Substitutions in an antibody Fv against ribosomal protein bL17

The target was the bacterial large ribosomal subunit protein bL17: MKHQKNFKRLNMAGPLRMAVLRNQVISLIMNGSLTTTKARAKEARRFAERLVTLARGGNEMTLRRRAKALLPYKEEALVKLFKEIAPRYIERPGGYTRVLLLGRRMSDTAEMARIEWV

The starting binder was an antibody Fv, with its heavy and light chains each numbered sequentially: VH: QVQLQQSGPRLVRPSQTLSLTCAISGDSISSSSAIWSWIRQSPSRGLEWLGRTFYYSTWYNDYAVSVKSRITVNPDTSRNQFTLQLNSVTPEDTALYYCARLRRGTSRSAPGFDYWGQGTLVTVSS VL: QSALTQPASVSGSPGQSITISCTGTSSDVGGFKYVSWYQQHPDKAPKVLLYEVSKRASGVSSRFSGSKSGNTASLTISGLQAEDQADYHCSSLASPGTRVFGGGTKLTVL

A model of the two together, with the target as the first chain:
Amino acid sequence: MKHQKNFKRLNMAGPLRMAVLRNQVISLIMNGSLTTTKARAKEARRFAERLVTLARGGNEMTLRRRAKALLPYKEEALVKLFKEIAPRYIERPGGYTRVLLLGRRMSDTAEMARIEWV
Amino acid sequence: QVQLQQSGPRLVRPSQTLSLTCAISGDSISSSSAIWSWIRQSPSRGLEWLGRTFYYSTWYNDYAVSVKSRITVNPDTSRNQFTLQLNSVTPEDTALYYCARLRRGTSRSAPGFDYWGQGTLVTVSS
Amino acid sequence: QSALTQPASVSGSPGQSITISCTGTSSDVGGFKYVSWYQQHPDKAPKVLLYEVSKRASGVSSRFSGSKSGNTASLTISGLQAEDQADYHCSSLASPGTRVFGGGTKLTVL
């Protein structure tokens, strides 16, 4: 929707951007890595690392409920987050992922990256 | 204050199992803020992290790649202690063995190994 | 074989400043802010001095400071004192969720 770009980015892009972000983070959790644009990889990193930091606090009902609010529609991803991913990083807050630059995509020259767990 | 007291045999024959115990006082092995680790020290390799155990709704272990086929770290909640078992030892496993506590990082901090046992020199020889 | 490279020995006179380096790779020192330093006197267990590169553990003198640039972390001891004579070990978080140590540095106070 080009003609409402600025207005829709401020209001409509929030829900759409969050839905895309959630799908990307689910893919990272389920598959261990994600290839996307550099900008999207950096956003996915921030969101994924927030979820891991939350889950590191304990696999408890309160924290599971808070994580579900952030990532509501893939229960399998939440289970993997708490039972498999968070325990890997129990000793530290942050630094759970890396972003590897892959160069530009030939079709549209977008700068591409891979995000993965470290 | 937290204290880690080590015990176990100091001489082990090659191919046998090295077994050490670390008893904890002043903290709980099931503490949500602690990670219980084994580290060894030799003149040729310096300090070498071996593995850990910790409680996070259930018990988890992580082991160094160099020893993961031979190592087991077990908690004993009833005695508030944890053990190291290293199978099929060779003279290269001769080292000063430490247990240590790593405090879990909160949202802003990961303070490192803050309490260490007294050390147990284990010699592997015939 | 230690994963992190430290000089085998360093010396300094009382009152001087000295620096001990710890060099790793982008998979440990270069990739994380979770570098720690330990002091070890003869016949004693190591004692944490610094964590998260530059944060001092409780009770550690402000004479101990830390920094990191690229794949190299540094421990600096200012106002060197005789009691600083010890072995110094660096440690870093490494992938995948393990820890690695340097080979250790013996500091001699002249």
């Amino acid at each position: 929707m080009k003609h409402q770009k600025n207005f829709k980015r401020l209001n409509m892009a929030g829900p759409l951007r969050m839905a895309v972000l959630r799908n990307q983070v689910i893919s990272l959790i389920m598959n261990g890595s994600l290839t996307t644009t550099k900008a999207r990889a950096k956003e996915a990193r921030r969101f994924a690392e927030r979820l891991v930091t939350l889950a590191r606090g304990g696999n408890e009902m309160t924290l599971r409920r808070r994580a579900k609010a952030l990532l509501p529609y893939k229960e399998e991803a939440l289970v993997k987050l708490f039972k498999e991913i968070a325990p890997r990083y129990i000793e530290r807050p942050g630094g759970y992922t890396r972003v590897l630059l892959l160069g530009r995509r030939m079709s549209d020259t977008a700068e591409m990256a891979r995000i993965e767990w470290v | 204050q937290v204290q880690l007291q080590q015990s176990g045999p100091r001489l082990v024959r090659p191919s046998q199992t090295l077994s050490l115990t670390c008893a904890i006082s002043g903290d709980s092995i099931s503490s949500s803020s602690a990670i219980w680790s084994w580290i060894r020290q030799s003149p040729s390799r310096g300090l070498e992290w071996l593995g850990r155990t910790f409680y996070y709704s259930t018990w988890y272990n992580d082991y160094a790649v160099s020893v993961k086929s031979r190592i087991t770290v077990n908690p004993d909640t009833s005695r508030n202690q944890f053990t190291l078992q290293l199978n099929s030892v060779t003279p290269e496993d001769t080292a000063l063995y430490y247990c240590a506590r790593l405090r879990r990082g909160t949202s802003r901090s990961a303070p490192g190994f803050d309490y260490w046992g007294q050390g147990t020199l284990v010699t592997v020889s015939s | 074989q230690s994963a992190l490279t430290q000089p085998a020995s360093v010396s300094g006179s009382p009152g001087q400043s000295i620096t001990i380096s710890c060099t790793g790779t982008s998979s440990d020192v270069g990739g994380f802010k979770y570098v720690s330093w330990y002091q070890q006197h003869p016949d004693k267990a190591p004692k944490v001095l610094l964590y998260e590169v530059s944060k001092r553990a409780s009770g550690v003198s402000s004479r101990f400071s830390g920094s990191k640039s690229g794949n190299t972390a540094s421990l600096t001891i200012s106002g060197l004192q005789a009691e600083d004579q010890a072995d110094y070990h660096c440690s870093s978080l490494a992938s995948p969720g393990t820890r690695v140590f340097g080979g250790g540095t013996k500091l001699t106070v002249l």

All structures and binding changes described here were predicted by computation, and none was observed experimentally.

The first mutant was heavy F54S + heavy G105R. Heavy F54, in CDR-H2, rested against target P87 and I90, while the backbone of heavy G105, in CDR-H3, hydrogen-bonded to target R56 and the E91 backbone. The pair was expected to lower affinity greatly. No reliable binding geometry emerged. Either the loss of the ring or the bulk of the arginine could have been responsible.

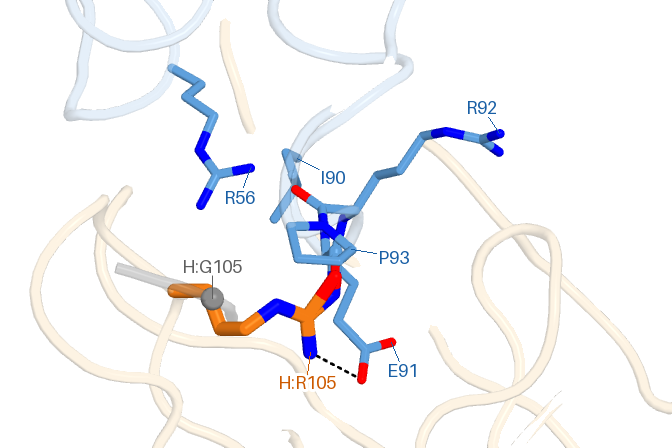
Heavy G105R near target R56, I90, E91, R92 and P93, with the old residue in gray, the new in orange and the target residues in blue. Each close-up shows one of several predicted models, with close polar atoms joined by dashes; the text counts only contacts that most of the models share.

Heavy Y56A replaced a CDR-H2 tyrosine that hydrogen-bonded to the target backbone at A55 and F82 and touched R56, G58, N59, P87 and I90. It was predicted to weaken binding severely. The mutant could not be placed confidently on the target, probably because a methyl group could not cover the surface that the ring had spanned.

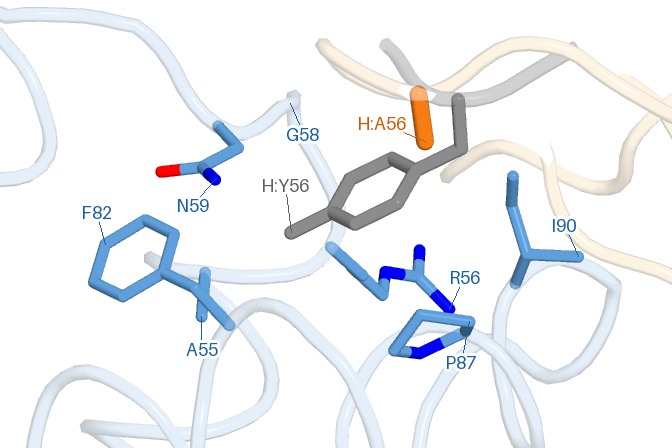
Heavy Y56A with target A55, R56, G58, N59, F82, P87 and I90.

Heavy R104L altered a CDR-H3 arginine that lay against target I90. For predicted binding, it was highly detrimental. The resulting complex was uncertain. Leucine would ordinarily suit an isoleucine neighbor, so that contact did not explain the loss, and the length or polar tip of arginine may have mattered.

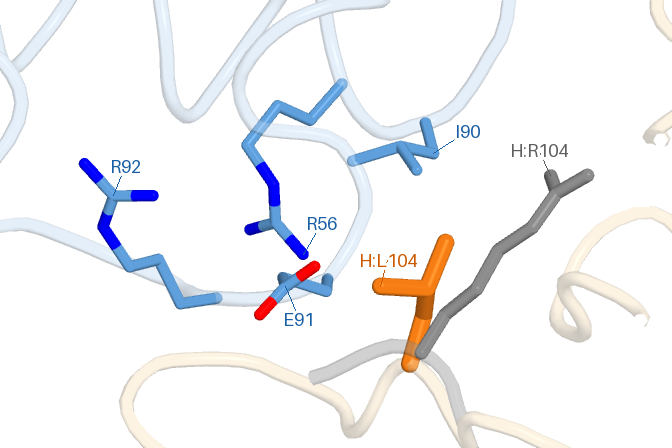
Heavy R104L, overlaid on the parent pose, with target R56, I90, E91 and R92.

Heavy R52H + light Y34V changed both chains. Heavy R52, in CDR-H2, formed a salt bridge with target E91, and light Y34, in CDR-L1, touched target R92 and hydrogen-bonded to the P93 backbone. In the model, the combination appeared very harmful to binding. No dependable structure resulted. Histidine is short and mostly uncharged, and valine has neither ring nor hydroxyl, so either change could have been costly.

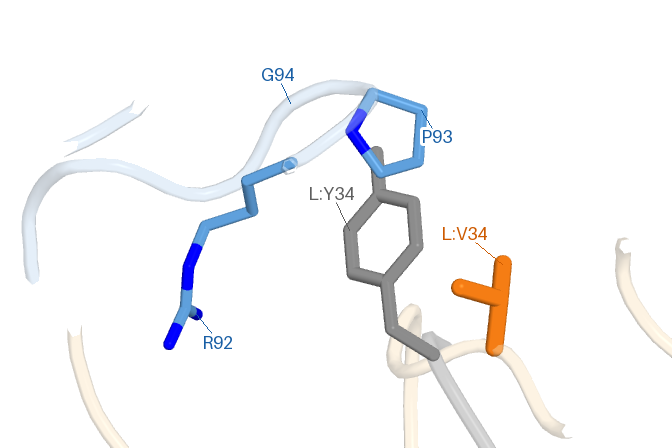
Light Y34V with target R92, P93 and G94.

Heavy S57N enlarged a CDR-H2 serine that only grazed target N59. Computation suggested far poorer binding. The asparagine's contacts could not be established, and so faint an original contact did not account for an effect this large.

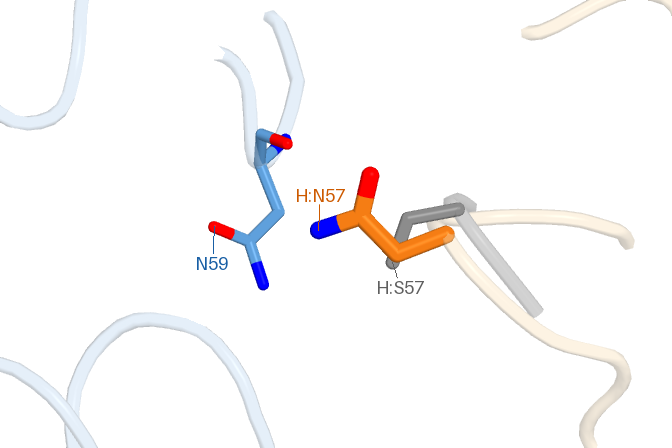
Heavy S57N, overlaid on the parent pose, with target N59.

Heavy Y56P returned to the tyrosine that bridged the target backbone at A55 and F82. Proline was predicted to disfavor binding, though less severely than alanine. The binding mode was unresolved. Loss of the aromatic surface was again a plausible cause, but the milder penalty went unexplained.

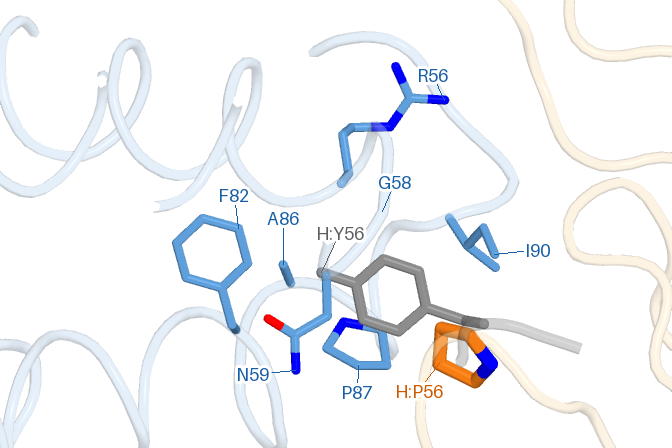
Heavy Y56P with target R56, G58, N59, F82, A86, P87 and I90.

Heavy R52D reversed the charge of the residue paired with target E91. It was expected to reduce affinity sharply. Although no trustworthy complex was obtained, aspartate presumably removed the salt bridge and set one carboxylate near another. Both replacements tried at heavy 52 were thus consistent with a need for positive charge.

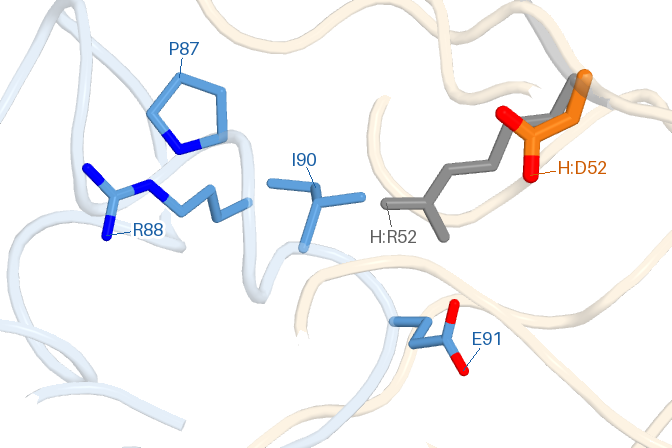
Heavy R52D, overlaid on the parent pose, with target P87, R88, I90 and E91.

Heavy G105V added a branched side chain where the glycine backbone had bonded to target R56 and E91. It was predicted to leave binding about unchanged, and was not kept. The bond to R56 survived, whereas the bond to E91 disappeared, as did one between light S95 and target R98. Glycine therefore seemed dispensable, although this did not show whether arginine alone would have fitted.

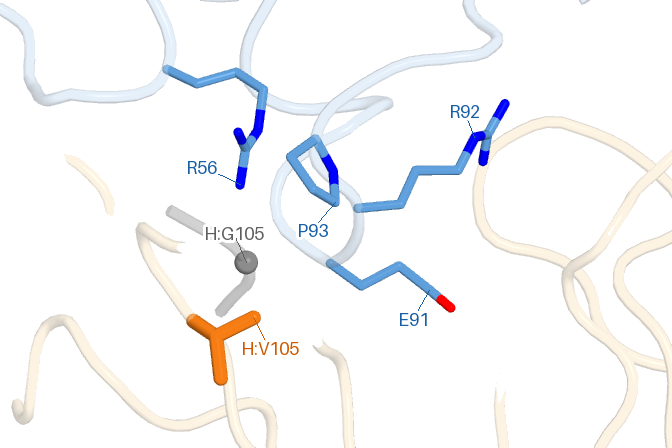
Heavy G105V with target R56, E91, R92 and P93.

Heavy Y56S retained a hydroxyl but removed the ring that lay against target P87, I90 and their neighbors. For modelled binding, it was strongly detrimental. No contacts could be assigned with confidence. Serine was probably too short to reach the tyrosine's partners or fill its space.

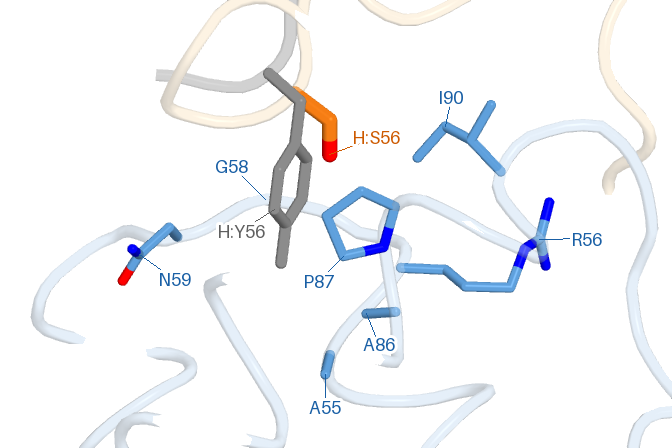
Heavy Y56S, overlaid on the parent pose, with target A55, R56, G58, N59, A86, P87 and I90.

Heavy L102R placed a positive charge at a CDR-H3 position touching target E91. It appeared inconsequential for predicted binding, and the parent sequence stood. Arginine kept the contact and added a salt bridge to E91, while light F32 met target R92. However, hydrogen bonds from heavy G105 to target E91 and from light S95 to target R98 were lost. With heavy R52 and light R99 already paired to this glutamate, another cation may have had little to add.

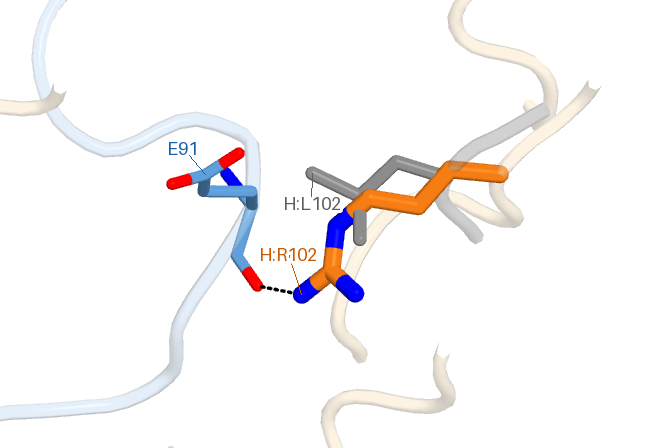
Heavy L102R with target E91.

In heavy S107G + light G30E, the original CDR-H3 serine merely brushed target P93, and the CDR-L1 glycine had no persistent contact. Computation suggested far better binding, and the mutant became the parent sequence. Heavy G107 still brushed P93, while light E30 settled against target G95. Light D28 gained a salt bridge to target R92 and light P96 met target R88, whereas light F32 left target V118 and light S95 lost its bond to target R98. Added acidity near a basic surface, a more flexible heavy loop, or both may have improved the fit, but neither substitution was tested alone.

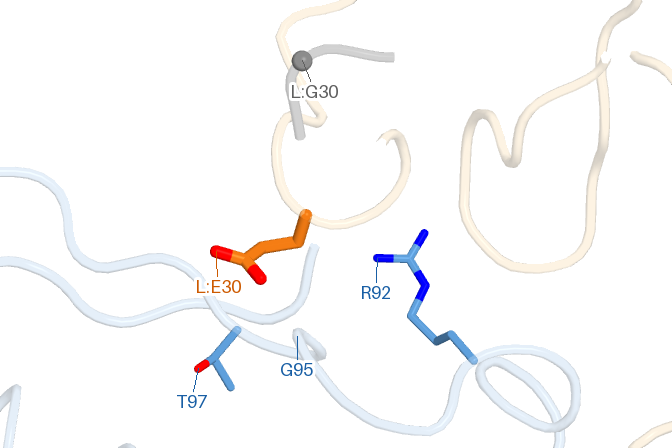
Light G30E, with the earlier binder overlaid on the new pose, beside target R92, G95 and T97.

Heavy Y56W + light D28E was made in this new parent, where the tyrosine still bonded to the target backbone at A55 and F82 and the CDR-L1 aspartate paired with target R92. The combination was predicted to disfavor binding. Tryptophan touched target R56, G57, G58, P87 and I90 and kept the bond to F82, but not to A55. Light E28 had no lasting contact, light E30 left target G95, and heavy S57 lost a hydrogen bond to the target N59 backbone. The broken salt bridge or the larger ring could each have contributed.

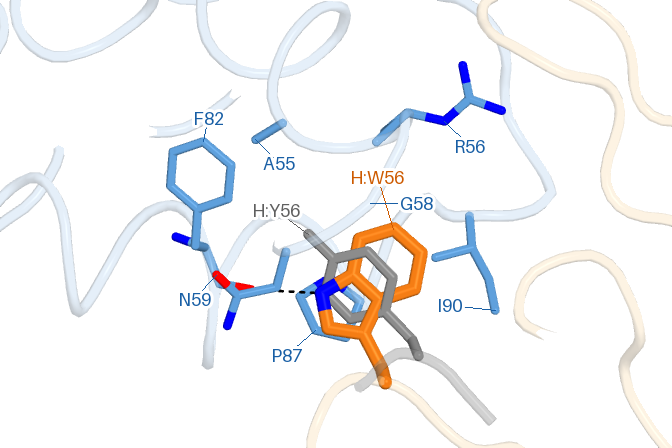
Heavy Y56W with target A55, R56, G58, N59, F82, P87 and I90.

Heavy Y56F + light G31V removed the hydroxyl from the same tyrosine and enlarged a CDR-L1 glycine in marginal contact with target R92. The pair was expected to leave affinity roughly intact, and was not carried forward. Phenylalanine lost both hydrogen bonds but lay against target R56, G58, A86, P87 and I90, while the valine remained peripheral. Light E30 left target G95, and heavy R104 approached the like-charged target R56. Unless the valine compensated for a loss, the ring seemed to matter more than its hydroxyl.

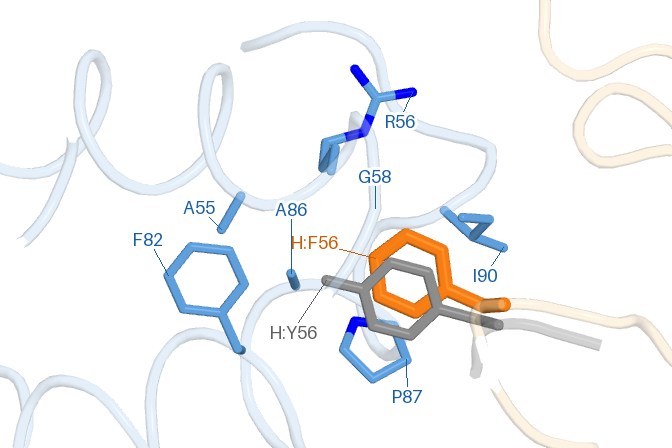
Heavy Y56F with target A55, R56, G58, F82, A86, P87 and I90.

Heavy L102I shifted the branch point of the side chain touching target E91. It was predicted to strengthen binding, and was adopted. Isoleucine kept the same partner, but new hydrogen bonds ran from the heavy G107 backbone to target R56 and from the light A94 backbone to target R92. Heavy I35 lost contact with target I90, and heavy R104 neared the positive charge of target R56. Branching closer to the backbone may have helped indirectly by adjusting how the loops sat.

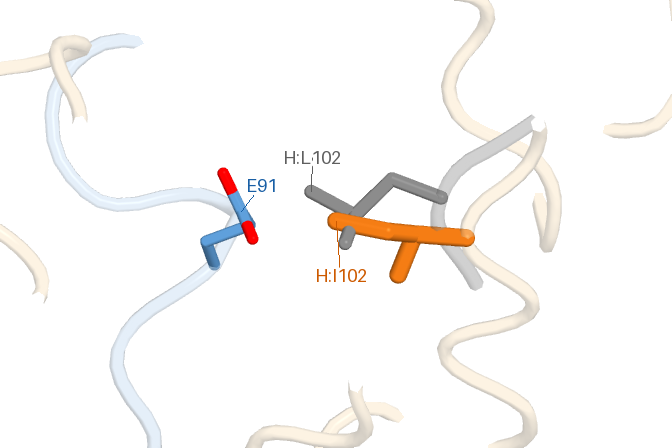
Heavy L102I with target E91.

The best design overall carried heavy L102I + heavy S107G + light G30E and was predicted to bind far better than the starting Fv: VH: QVQLQQSGPRLVRPSQTLSLTCAISGDSISSSSAIWSWIRQSPSRGLEWLGRTFYYSTWYNDYAVSVKSRITVNPDTSRNQFTLQLNSVTPEDTALYYCARIRRGTGRSAPGFDYWGQGTLVTVSS VL: QSALTQPASVSGSPGQSITISCTGTSSDVEGFKYVSWYQQHPDKAPKVLLYEVSKRASGVSSRFSGSKSGNTASLTISGLQAEDQADYHCSSLASPGTRVFGGGTKLTVL

In its confidently modelled complex, light E30 formed a salt bridge with target R45 and touched G95 and V118, and heavy R104 hydrogen-bonded to the target backbone at R56 and I90.

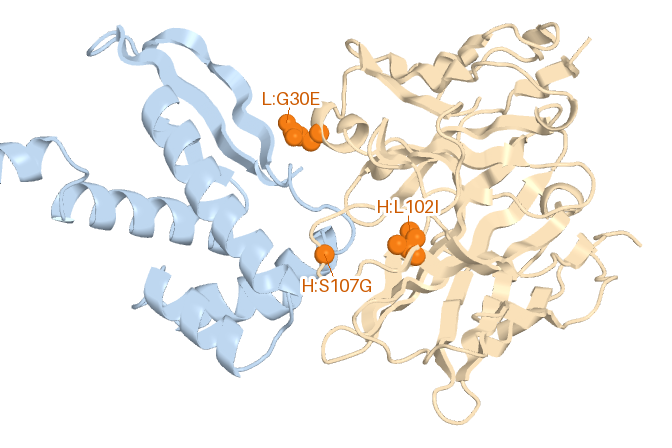
The whole final complex, with the target in pale blue, the binder in pale orange and the side chains that differ from the start as orange spheres.

Taken together, the predictions favored a binder that covered target P87 and I90 with aromatic rings, at heavy 54, 56 and 60, and met the neighboring charges with their opposites. Target E91 was served by arginines at heavy 52 and light 99, with isoleucine preferred to leucine or another arginine at heavy 102. Target R92 was served by aspartate at light 28 and tyrosine at light 34. Glutamate at light 30, facing target R45, was favored together with glycine at heavy 107, as was keeping heavy R104 and S57. The predictions argued against small residues or proline at heavy 56, aspartate at heavy 52, leucine at heavy 104 and asparagine at heavy 57. Heavy F54S + heavy G105R, heavy R52H + light Y34V and heavy Y56W + light D28E were also disfavored, although each was judged only as a pair.